# Shaping a nanobody against a YdhG-like protein

The nanobody covers a patch of β-sheet and the neighbouring loops on its target, a bacterial YdhG-like domain-containing protein. The strands expose aromatic, polar and charged side chains, while one loop presents a lysine, a tyrosine and an arginine in succession. All structures and outcomes described here are computed, and none has been measured.

Target sequence: MKESAYKEVQVFIEKLGNTDSVKHQIIEASRRLVFENYPNAAERMMYGGILFSLEEDFGGVFAYKNHVSFEFSIGYQFNDPEKLLEGNGKYRRHVKIRCLDEVKTKKLDFFVKQAQMDDQ

Starting nanobody: EVKLVESGGGLVQPGGSLRLSCAASGFTSPVDLDGWYRQTPGKQRDLVADILSGGRTIYGDSVKGRFTISRDNTKNTVYLQMNSLKPEDTAVYYCARETRVGPEFVKYWGQGTQVTVSS

Predicted complex (target, then binder):
Amino acid sequence: MKESAYKEVQVFIEKLGNTDSVKHQIIEASRRLVFENYPNAAERMMYGGILFSLEEDFGGVFAYKNHVSFEFSIGYQFNDPEKLLEGNGKYRRHVKIRCLDEVKTKKLDFFVKQAQMDDQ
Amino acid sequence: EVKLVESGGGLVQPGGSLRLSCAASGFTSPVDLDGWYRQTPGKQRDLVADILSGGRTIYGDSVKGRFTISRDNTKNTVYLQMNSLKPEDTAVYYCARETRVGPEFVKYWGQGTQVTVSS
């Protein structure tokens, strides 16, 4: 994955790479999916994680004690036939990822593609 | 301790305007969303407006185009601008905040402020 153009994000990524290899791999895979789908997305540090935006924030990736969460600001409206999205918030949903394989098996790319497919 | 304190309610004539404020203090957990709800006697609290941490806004159908939610993060204050007020807008208005606590969300409520739209 390329370095971030945003200093605070790059510092966070490098620090994570030195302290938790699994979470670092998951976060880098998540960033890759975001920028492959949305090459012009911006990223910034917020709330201890990386937030992604175009015109508005659409999601973020957060390293917690036992997992990485990729969160979607309006995930409540996503197509989720396998019931993979979690969350008790009004609008926000997330996917918990505990190992690199789960980036694929929990269909992260499928949900990332929906973050900007709001055609209601 | 955490607090949400509403202000700006009162009596106003139909067609008038009010601006509600919700001052937040004591919060250390990340904020997920802030919102305004309203309640009339005998009914459930209805969504008026939400503002998500990234700035996206969502409105109840009956207030779209008349009410605007906004947030000033430097003052940790959430506002509701209410224009073109109607008698059916009469209610107690509550500020609400949801914060993240790990994988879960915790919701907090203010005490409420009365808005009365009457001729």
């Amino acid at each position: 994955m390329k370095e971030s153009a945003y200093k605070e994000v790059q510092v966070f990524i490098e620090k994570l790479g030195n302290t938790d290899s699994v979470k670092h791999q998951i976060i880098e895979a998540s960033r890759r999916l975001v920028f492959e789908n949305y090459p012009n997305a911006a990223e910034r540090m917020m709330y201890g994680g990386i937030l992604f935006s175009l015109e508005e924030d659409f999601g973020g990736v957060f390293a917690y004690k036992n997992h990485v969460s990729f969160e979607f600001s309006i995930g409540y409206q996503f197509n989720d036939p396998e019931k993979l999205l979690e969350g008790n918030g009004k609008y926000r949903r997330h996917v918990k990822i505990r190992c690199l394989d789960e980036v694929k098996t929990k269909k992260l790319d499928f949900f990332v593609k929906q973050a900007q497919m709001d055609d209601q | 301790e955490v607090k949400l304190v509403e202000s700006g309610g009162g009596l106003v004539q139909p067609g008038g305007s009010l601006r509600l404020s919700c001052a937040a203090s004591g919060f250390t957990s990340p904020v997920d969303l802030d919102g305004w709800y309203r309640q009339t006697p005998g009914k459930q609290r209805d969504l008026v407006a939400d503002i998500l941490s990234g700035g996206r806004t969502i409105y109840g159908d009956s207030v779209k185009g008349r009410f605007t939610i906004s947030r000033d993060n430097t003052k940790n204050t959430v506002y509701l601008q209410m224009n073109s007020l109607k008698p059916e807008d009469t209610a107690v208005y509550y500020c609400a905040r949801e914060t993240r606590v790990g994988p879960e969300f915790v919701k907090y409520w203010g005490q409420g402020t009365q808005v009365t739209v009457s001729s």

Numbering runs sequentially along each chain and follows no antibody scheme. At the start, binder L33 in CDR1 and D50, L52 and I58 in CDR2 gather around target Y91. Target K90 meets binder D50 and framework Y37, and target R92 pairs with binder D32. From CDR3, binder R100 forms a salt bridge with target E71.

Each variant is made from, and compared with, the best design so far, called the reference.

## S29F, P103E, E104Q and K107M

Binder P103 only grazes target H94 and K96, and binder E104 grazes target N88. The other replaced residues, S29 and K107, have no lasting contact.

The predicted effect is large and positive, and this variant becomes the reference. Binder E103 now lies against target Y64 and H94, hydrogen bonds to H67 and S69, and forms a salt bridge with K96. Binder E98 also engages target G89 and K90. A carboxylate reaching the polar strand surface probably explains much of the gain, although no substitution is isolated.

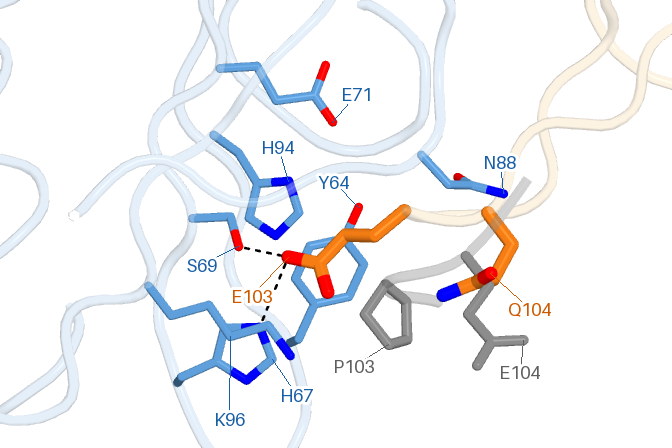
P103E and E104Q near target H67, S69, N88 and K96, with old side chains gray, new ones orange and target residues blue. Here and below, any dashes link polar atoms that lie close in one sampled model; the discussion ignores those that don't recur across predictions.

## I58R, E103M, Q104K and M107R

In the reference, binder I58 rests on target Y91, binder E103 bonds to the strands, and binder Q104 and M107 skim target N88 and K90, respectively.

By the model, this variant is far less likely to bind, and it has no reliable pose. Methionine cannot reproduce the glutamate's polar bonds, and the added positive charges may be repelled by target K90, R92 and K96.

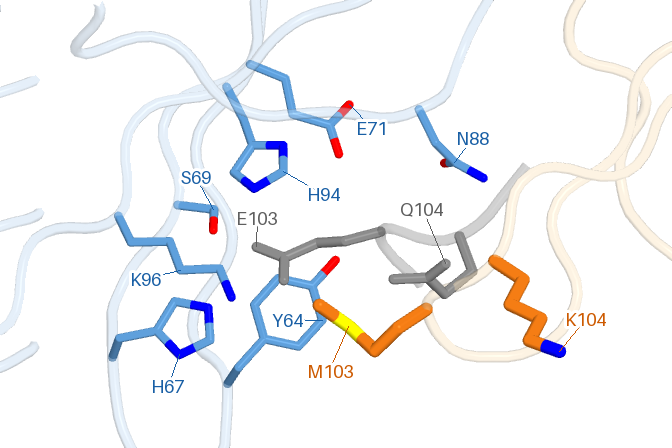
E103M and Q104K, laid onto the reference pose, near target H67, S69, N88 and K96.

## V31I, D50K, L52I and R56M

Binder D50 bonds to target K90 and Y91, and binder L52 touches that tyrosine too. Binder R56 meets target E56 and I74, while binder V31 brushes target Y47.

The modelled interaction gets much weaker. The pose shifts, and although binder I52 still reaches target Y91, binder K50 and M56 find no steady partner. Binder L33, Y37 and I58 also let go of the loop. Placing a lysine where an acid paired with target K90 is a plausible cause.

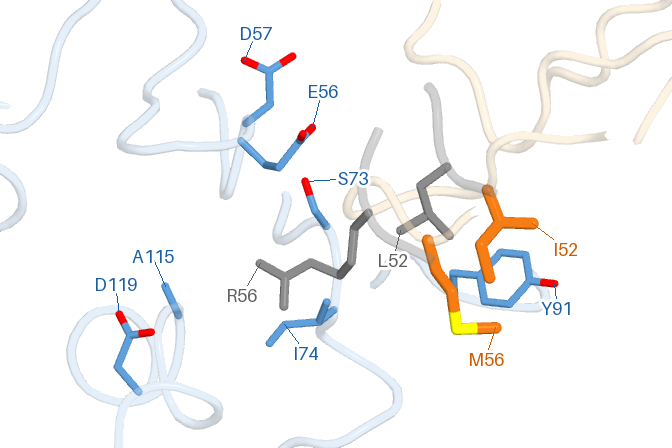
R56M and L52I beside target E56, I74 and Y91.

## F105T

Binder F105 lies against target N88, G89 and R92, with a backbone hydrogen bond to N88.

Threonine is predicted to strengthen binding and is carried forward. It keeps the backbone bond and the contact with target G89, and adds a side-chain hydrogen bond to target N88. Binder R100 and G102 gain contacts with target R92. The hydroxyl appears to suit the asparagine, and removing the ring may let CDR3 settle around the arginine.

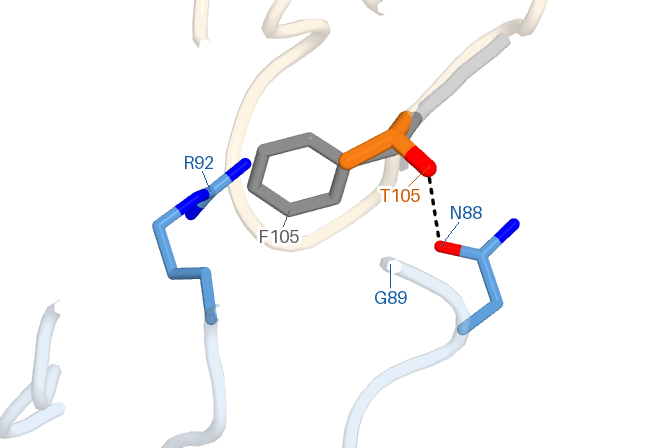
F105T with target N88, G89 and R92.

## L52F, G54S, E103G and T105Y

In CDR2, binder L52 touches target Y91, and binder G54 sits at the edge of target E56 and D57. In CDR3, binder E103 bonds to the strands and T105 to target N88.

The predicted effect is negative. In a shifted pose, binder F52 spreads over target S73, Y91 and R92, binder S54 bonds to target D57, and binder Y105 bonds to target E71 and H94. These additions apparently fail to repay the loss of the glutamate's network, which glycine cannot supply.

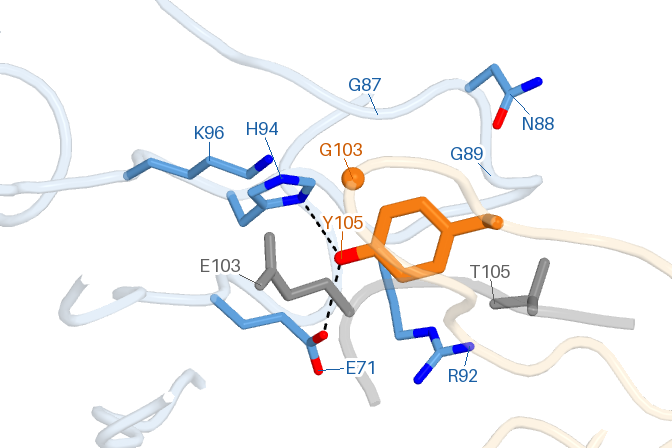
T105Y and E103G near target E71, N88, H94 and K96.

## Q104E

Binder Q104 now leans on target N88 and makes a backbone hydrogen bond to target R92.

Restoring the original glutamate leaves predicted binding essentially unchanged, so the reference stands. Binder E104 keeps those contacts and adds a hydrogen bond to the backbone of target N88. An extra bond need not bring a net gain, perhaps because polar groups give up water to form it.

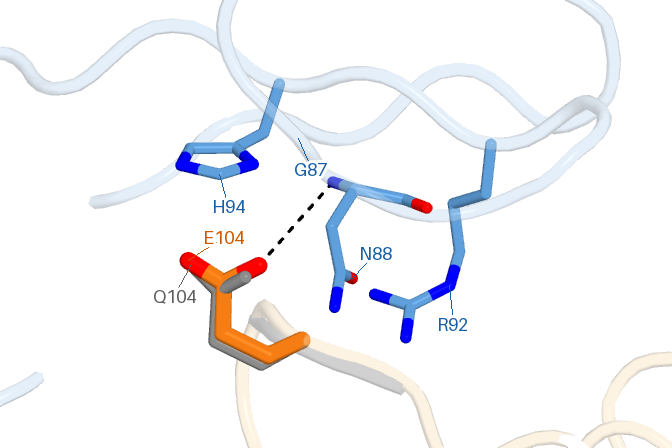
Q104E beside target G87, N88, R92 and H94.

## L52F, G54H, R100Q and G102Y

Binder R100 pairs with target E71 and lies against Y47 and R92, while the backbone of binder G102 bonds to target R92. Binder L52 touches target Y91, and binder G54 grazes target E56 and D57.

Together these substitutions are predicted to weaken binding greatly, and no dependable pose emerges. The lost salt bridge and crowding from rings at former glycines are both possible causes.

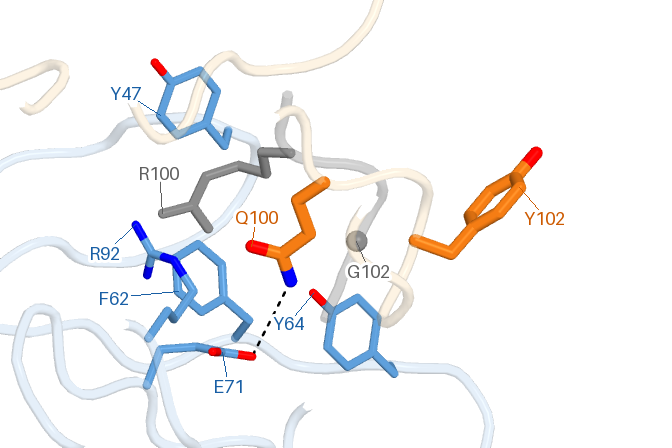
R100Q and G102Y near target Y47, Y64, E71 and R92.

## V101I

Binder V101 sits in CDR3 without a persistent target contact.

With isoleucine, the modelled interaction stays about the same, and the reference keeps valine. The longer side chain finds no partner either, which probably explains the indifference.

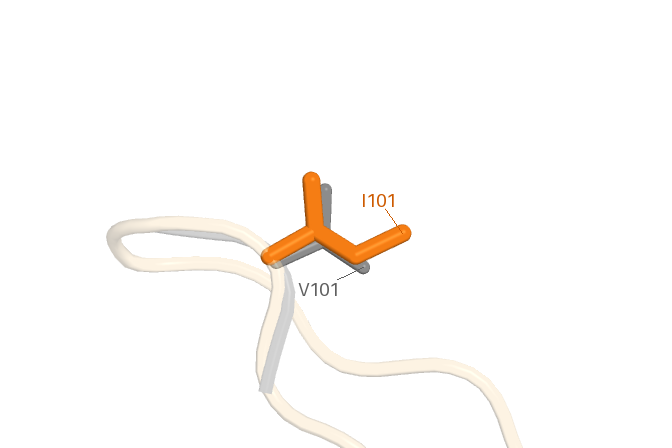
V101I, with no target residue near enough to be drawn.

## V31F, S53T, E103P and T105L

Binder V31 and S53 lightly touch target Y47. Binder E103 holds the strands, and T105 bonds to target N88.

The predicted effect is strongly negative. The pose moves, and binder T53 settles against target Y47, but binder P103 has no steady contact and L105 lacks threonine's side-chain bond. The loss of these polar CDR3 interactions seems to outweigh the added packing.

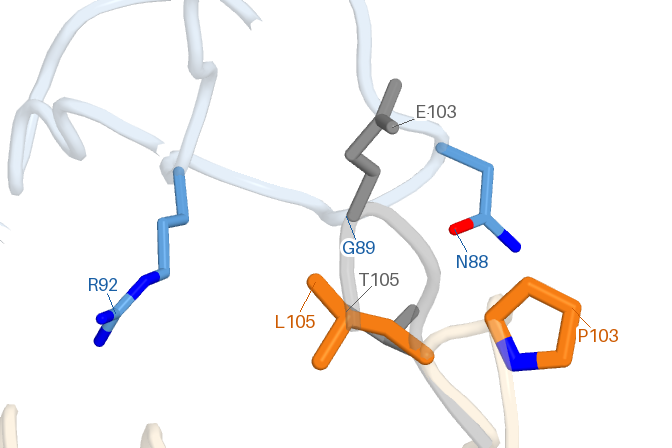
E103P and T105L near target N88, G89 and R92, with the reference binder laid onto the new pose.

## D50P, G55L, R56E and E98D

Binder D50 and E98 both bond to target K90, at its side chain and backbone respectively. Binder R56 rests on target I74, and binder G55 skims target E56.

The model makes this variant much less likely to bind and cannot place it with confidence. Proline removes a salt bridge and may distort the binder's strand. The shorter acid at binder position 98 may fall short, and the new glutamate could repel target E56.

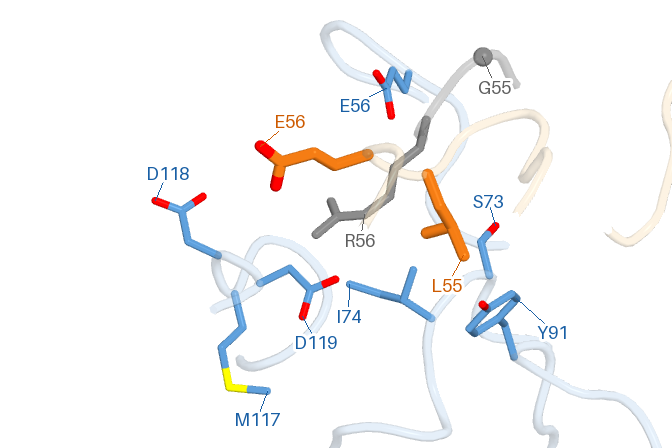
R56E and G55L, laid onto the reference pose, near target E56, I74 and Y91.

## P30D, D32E, L52T and G102A

Binder P30 lies on target Y47 and binder L52 on target Y91. Binder D32 and G102 both bond to target R92.

Predicted binding weakens sharply. The new CDR1 residues preserve their predecessors' contacts, but binder T52 no longer holds target Y91. Binder A102 touches target Y64 and loses the backbone bond to R92. This suggests that position 52 needs hydrophobic reach and position 102 benefits from glycine's flexibility, though neither is tested alone.

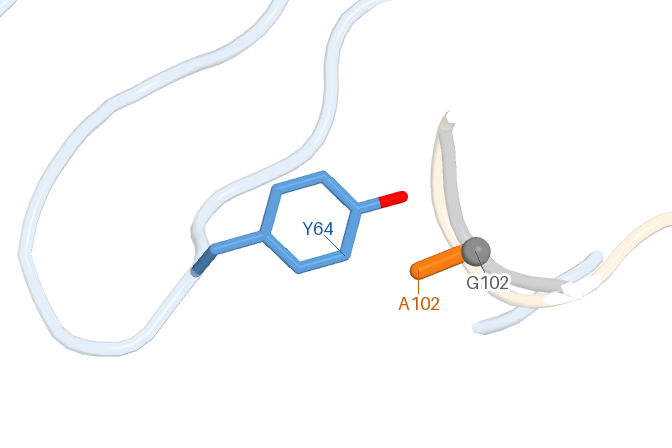
G102A beside target Y64.

## F29Y, Q104E, V106E and M107K

Of these binder residues, only Q104 has steady contacts, with target N88 and R92. Binder F29, V106 and M107 have none.

The modelled interaction gets stronger, and all four substitutions enter the reference. Binder E104 bonds to the backbone of target N88, and binder E103 gains backbone hydrogen bonds to target Y64 and R92. Because Q104E alone was neutral and the other new residues lack steady contacts, the source of the gain is unclear. An indirect adjustment of CDR3 is possible.

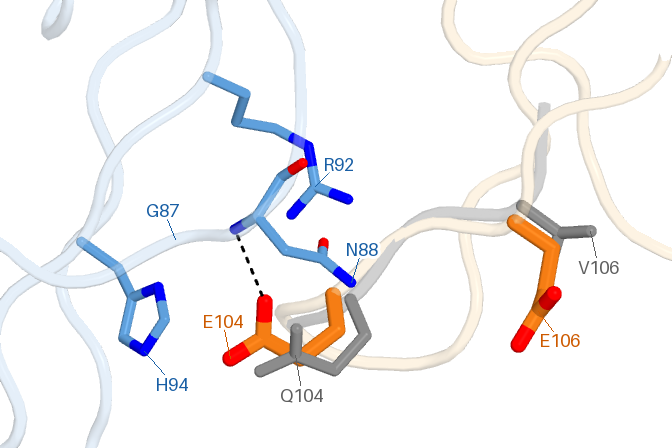
Q104E and V106E with target G87, N88, R92 and H94.

## G55R, R56Y, R100D and G102V

Binder G55 has no regular partner, whereas R56 touches target E56 and I74. Binder R100 pairs with target E71, and binder G102 bonds to target R92.

A large negative effect is predicted, with no trustworthy pose. Aspartate at binder position 100 would face the like charge of target E71, and valine may not tolerate the backbone shape adopted by glycine.

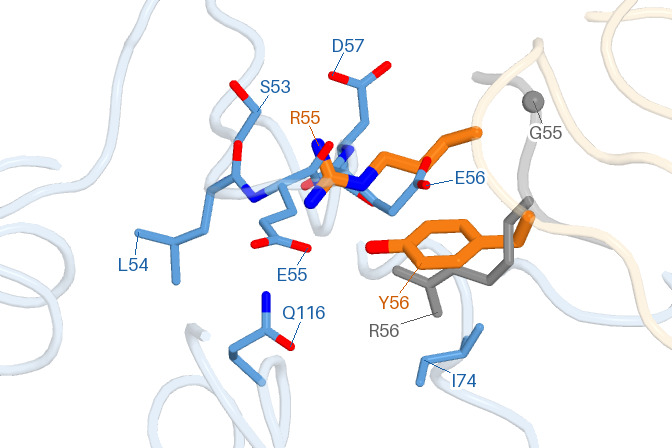
R56Y and G55R, laid onto the reference pose, near target E56, D57 and I74.

## V31P, E103G, E104D and T105Y

Binder E103 bonds across the strands, while its neighbours E104 and T105 hold target N88. Binder V31 only brushes target Y47.

Binding becomes far less likely in the model, which finds no convincing placement. Replacing consecutive contact residues probably dismantles the CDR3 network. E103G and T105Y cost less in an earlier combination, so V31P, E104D or the different background may also matter.

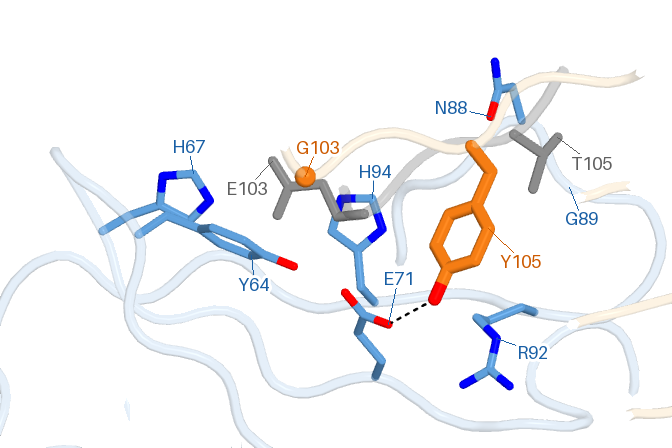
E103G and T105Y near target Y64, H67, N88 and H94.

## P30H, D32I, G54I and R100H

Binder D32 and R100 form salt bridges with target R92 and E71, respectively. Binder P30 rests on target Y47, and binder G54 grazes target D57.

These substitutions are predicted to weaken binding substantially. Binder H30 still meets target Y47 and binder H100 hydrogen bonds to target R92, but binder I32 hardly reaches that arginine. The disappearance of the salt bridges is the likeliest explanation.

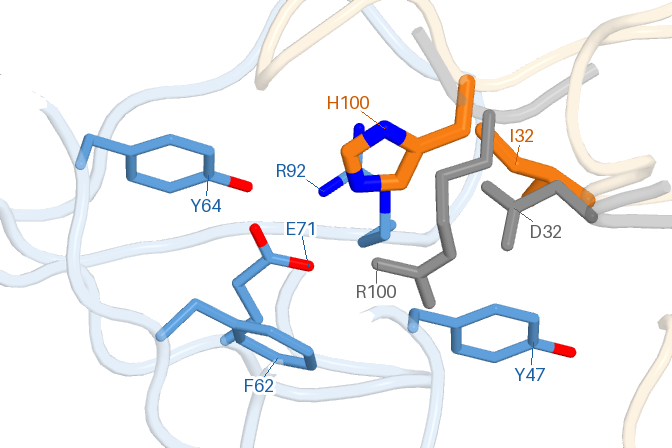
R100H and D32I near target Y47, E71 and R92.

## T105Y

Binder T105 touches target G89 and bonds to target N88 through both backbone and side chain.

With tyrosine, the modelled interaction gets weaker, and threonine is retained. The new residue lies against target N88 and G89 and bonds to the N88 backbone. However, binder G102 and E103 lose backbone bonds to target R92 and Y64, respectively. As with phenylalanine, a ring here seems to disturb the neighbouring residues.

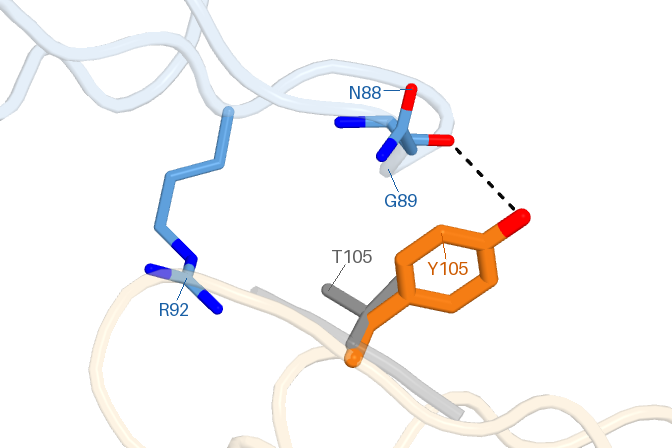
T105Y beside target N88, G89 and R92.

## What the target asks of a binder

The best design is the reference established by F29Y, Q104E, V106E and M107K. Its net changes from the start are S29Y, P103E, F105T and V106E. By the model it is far more likely to bind than the starting nanobody, and its interface is predicted with confidence.

Final nanobody: EVKLVESGGGLVQPGGSLRLSCAASGFTYPVDLDGWYRQTPGKQRDLVADILSGGRTIYGDSVKGRFTISRDNTKNTVYLQMNSLKPEDTAVYYCARETRVGEETEKYWGQGTQVTVSS

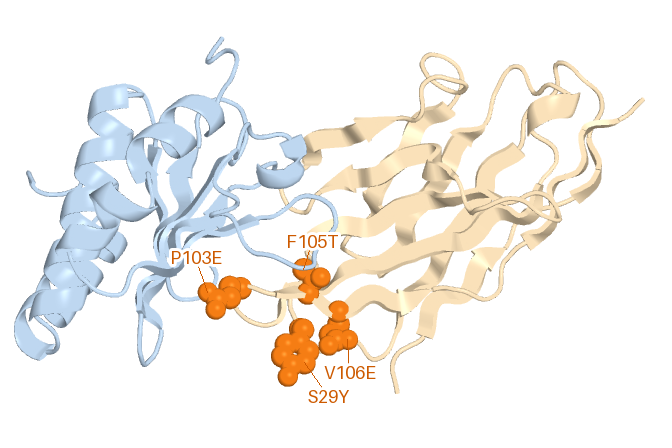
The final complex, with the target pale blue, the binder pale orange and side chains that differ from the start as orange spheres.

The predictions favor a binder that grips both the target loop from N88 to R92 and the adjacent strands. At the loop, they favor acidic binder D50 and D32 opposite target K90 and R92, hydrogen bonds from binder Y37 and E98, and aliphatic binder L33, L52 and I58 around target Y91. At the strands, they favor glutamate at binder position 103 for target H67, S69 and K96, and arginine at binder position 100 for target E71. Small, polar threonine suits binder position 105, and glycine appears to suit 102. Position 104 accepts glutamine or glutamate, and 101 accepts valine or isoleucine.

The predictions disfavor aromatic bulk at binder position 105, a conclusion supported by single substitutions. With the lesser certainty of grouped substitutions, they also argue against removing or reversing the paired charges, shortening binder L52, enlarging G102, or giving up the polar network of E103 for more packing elsewhere.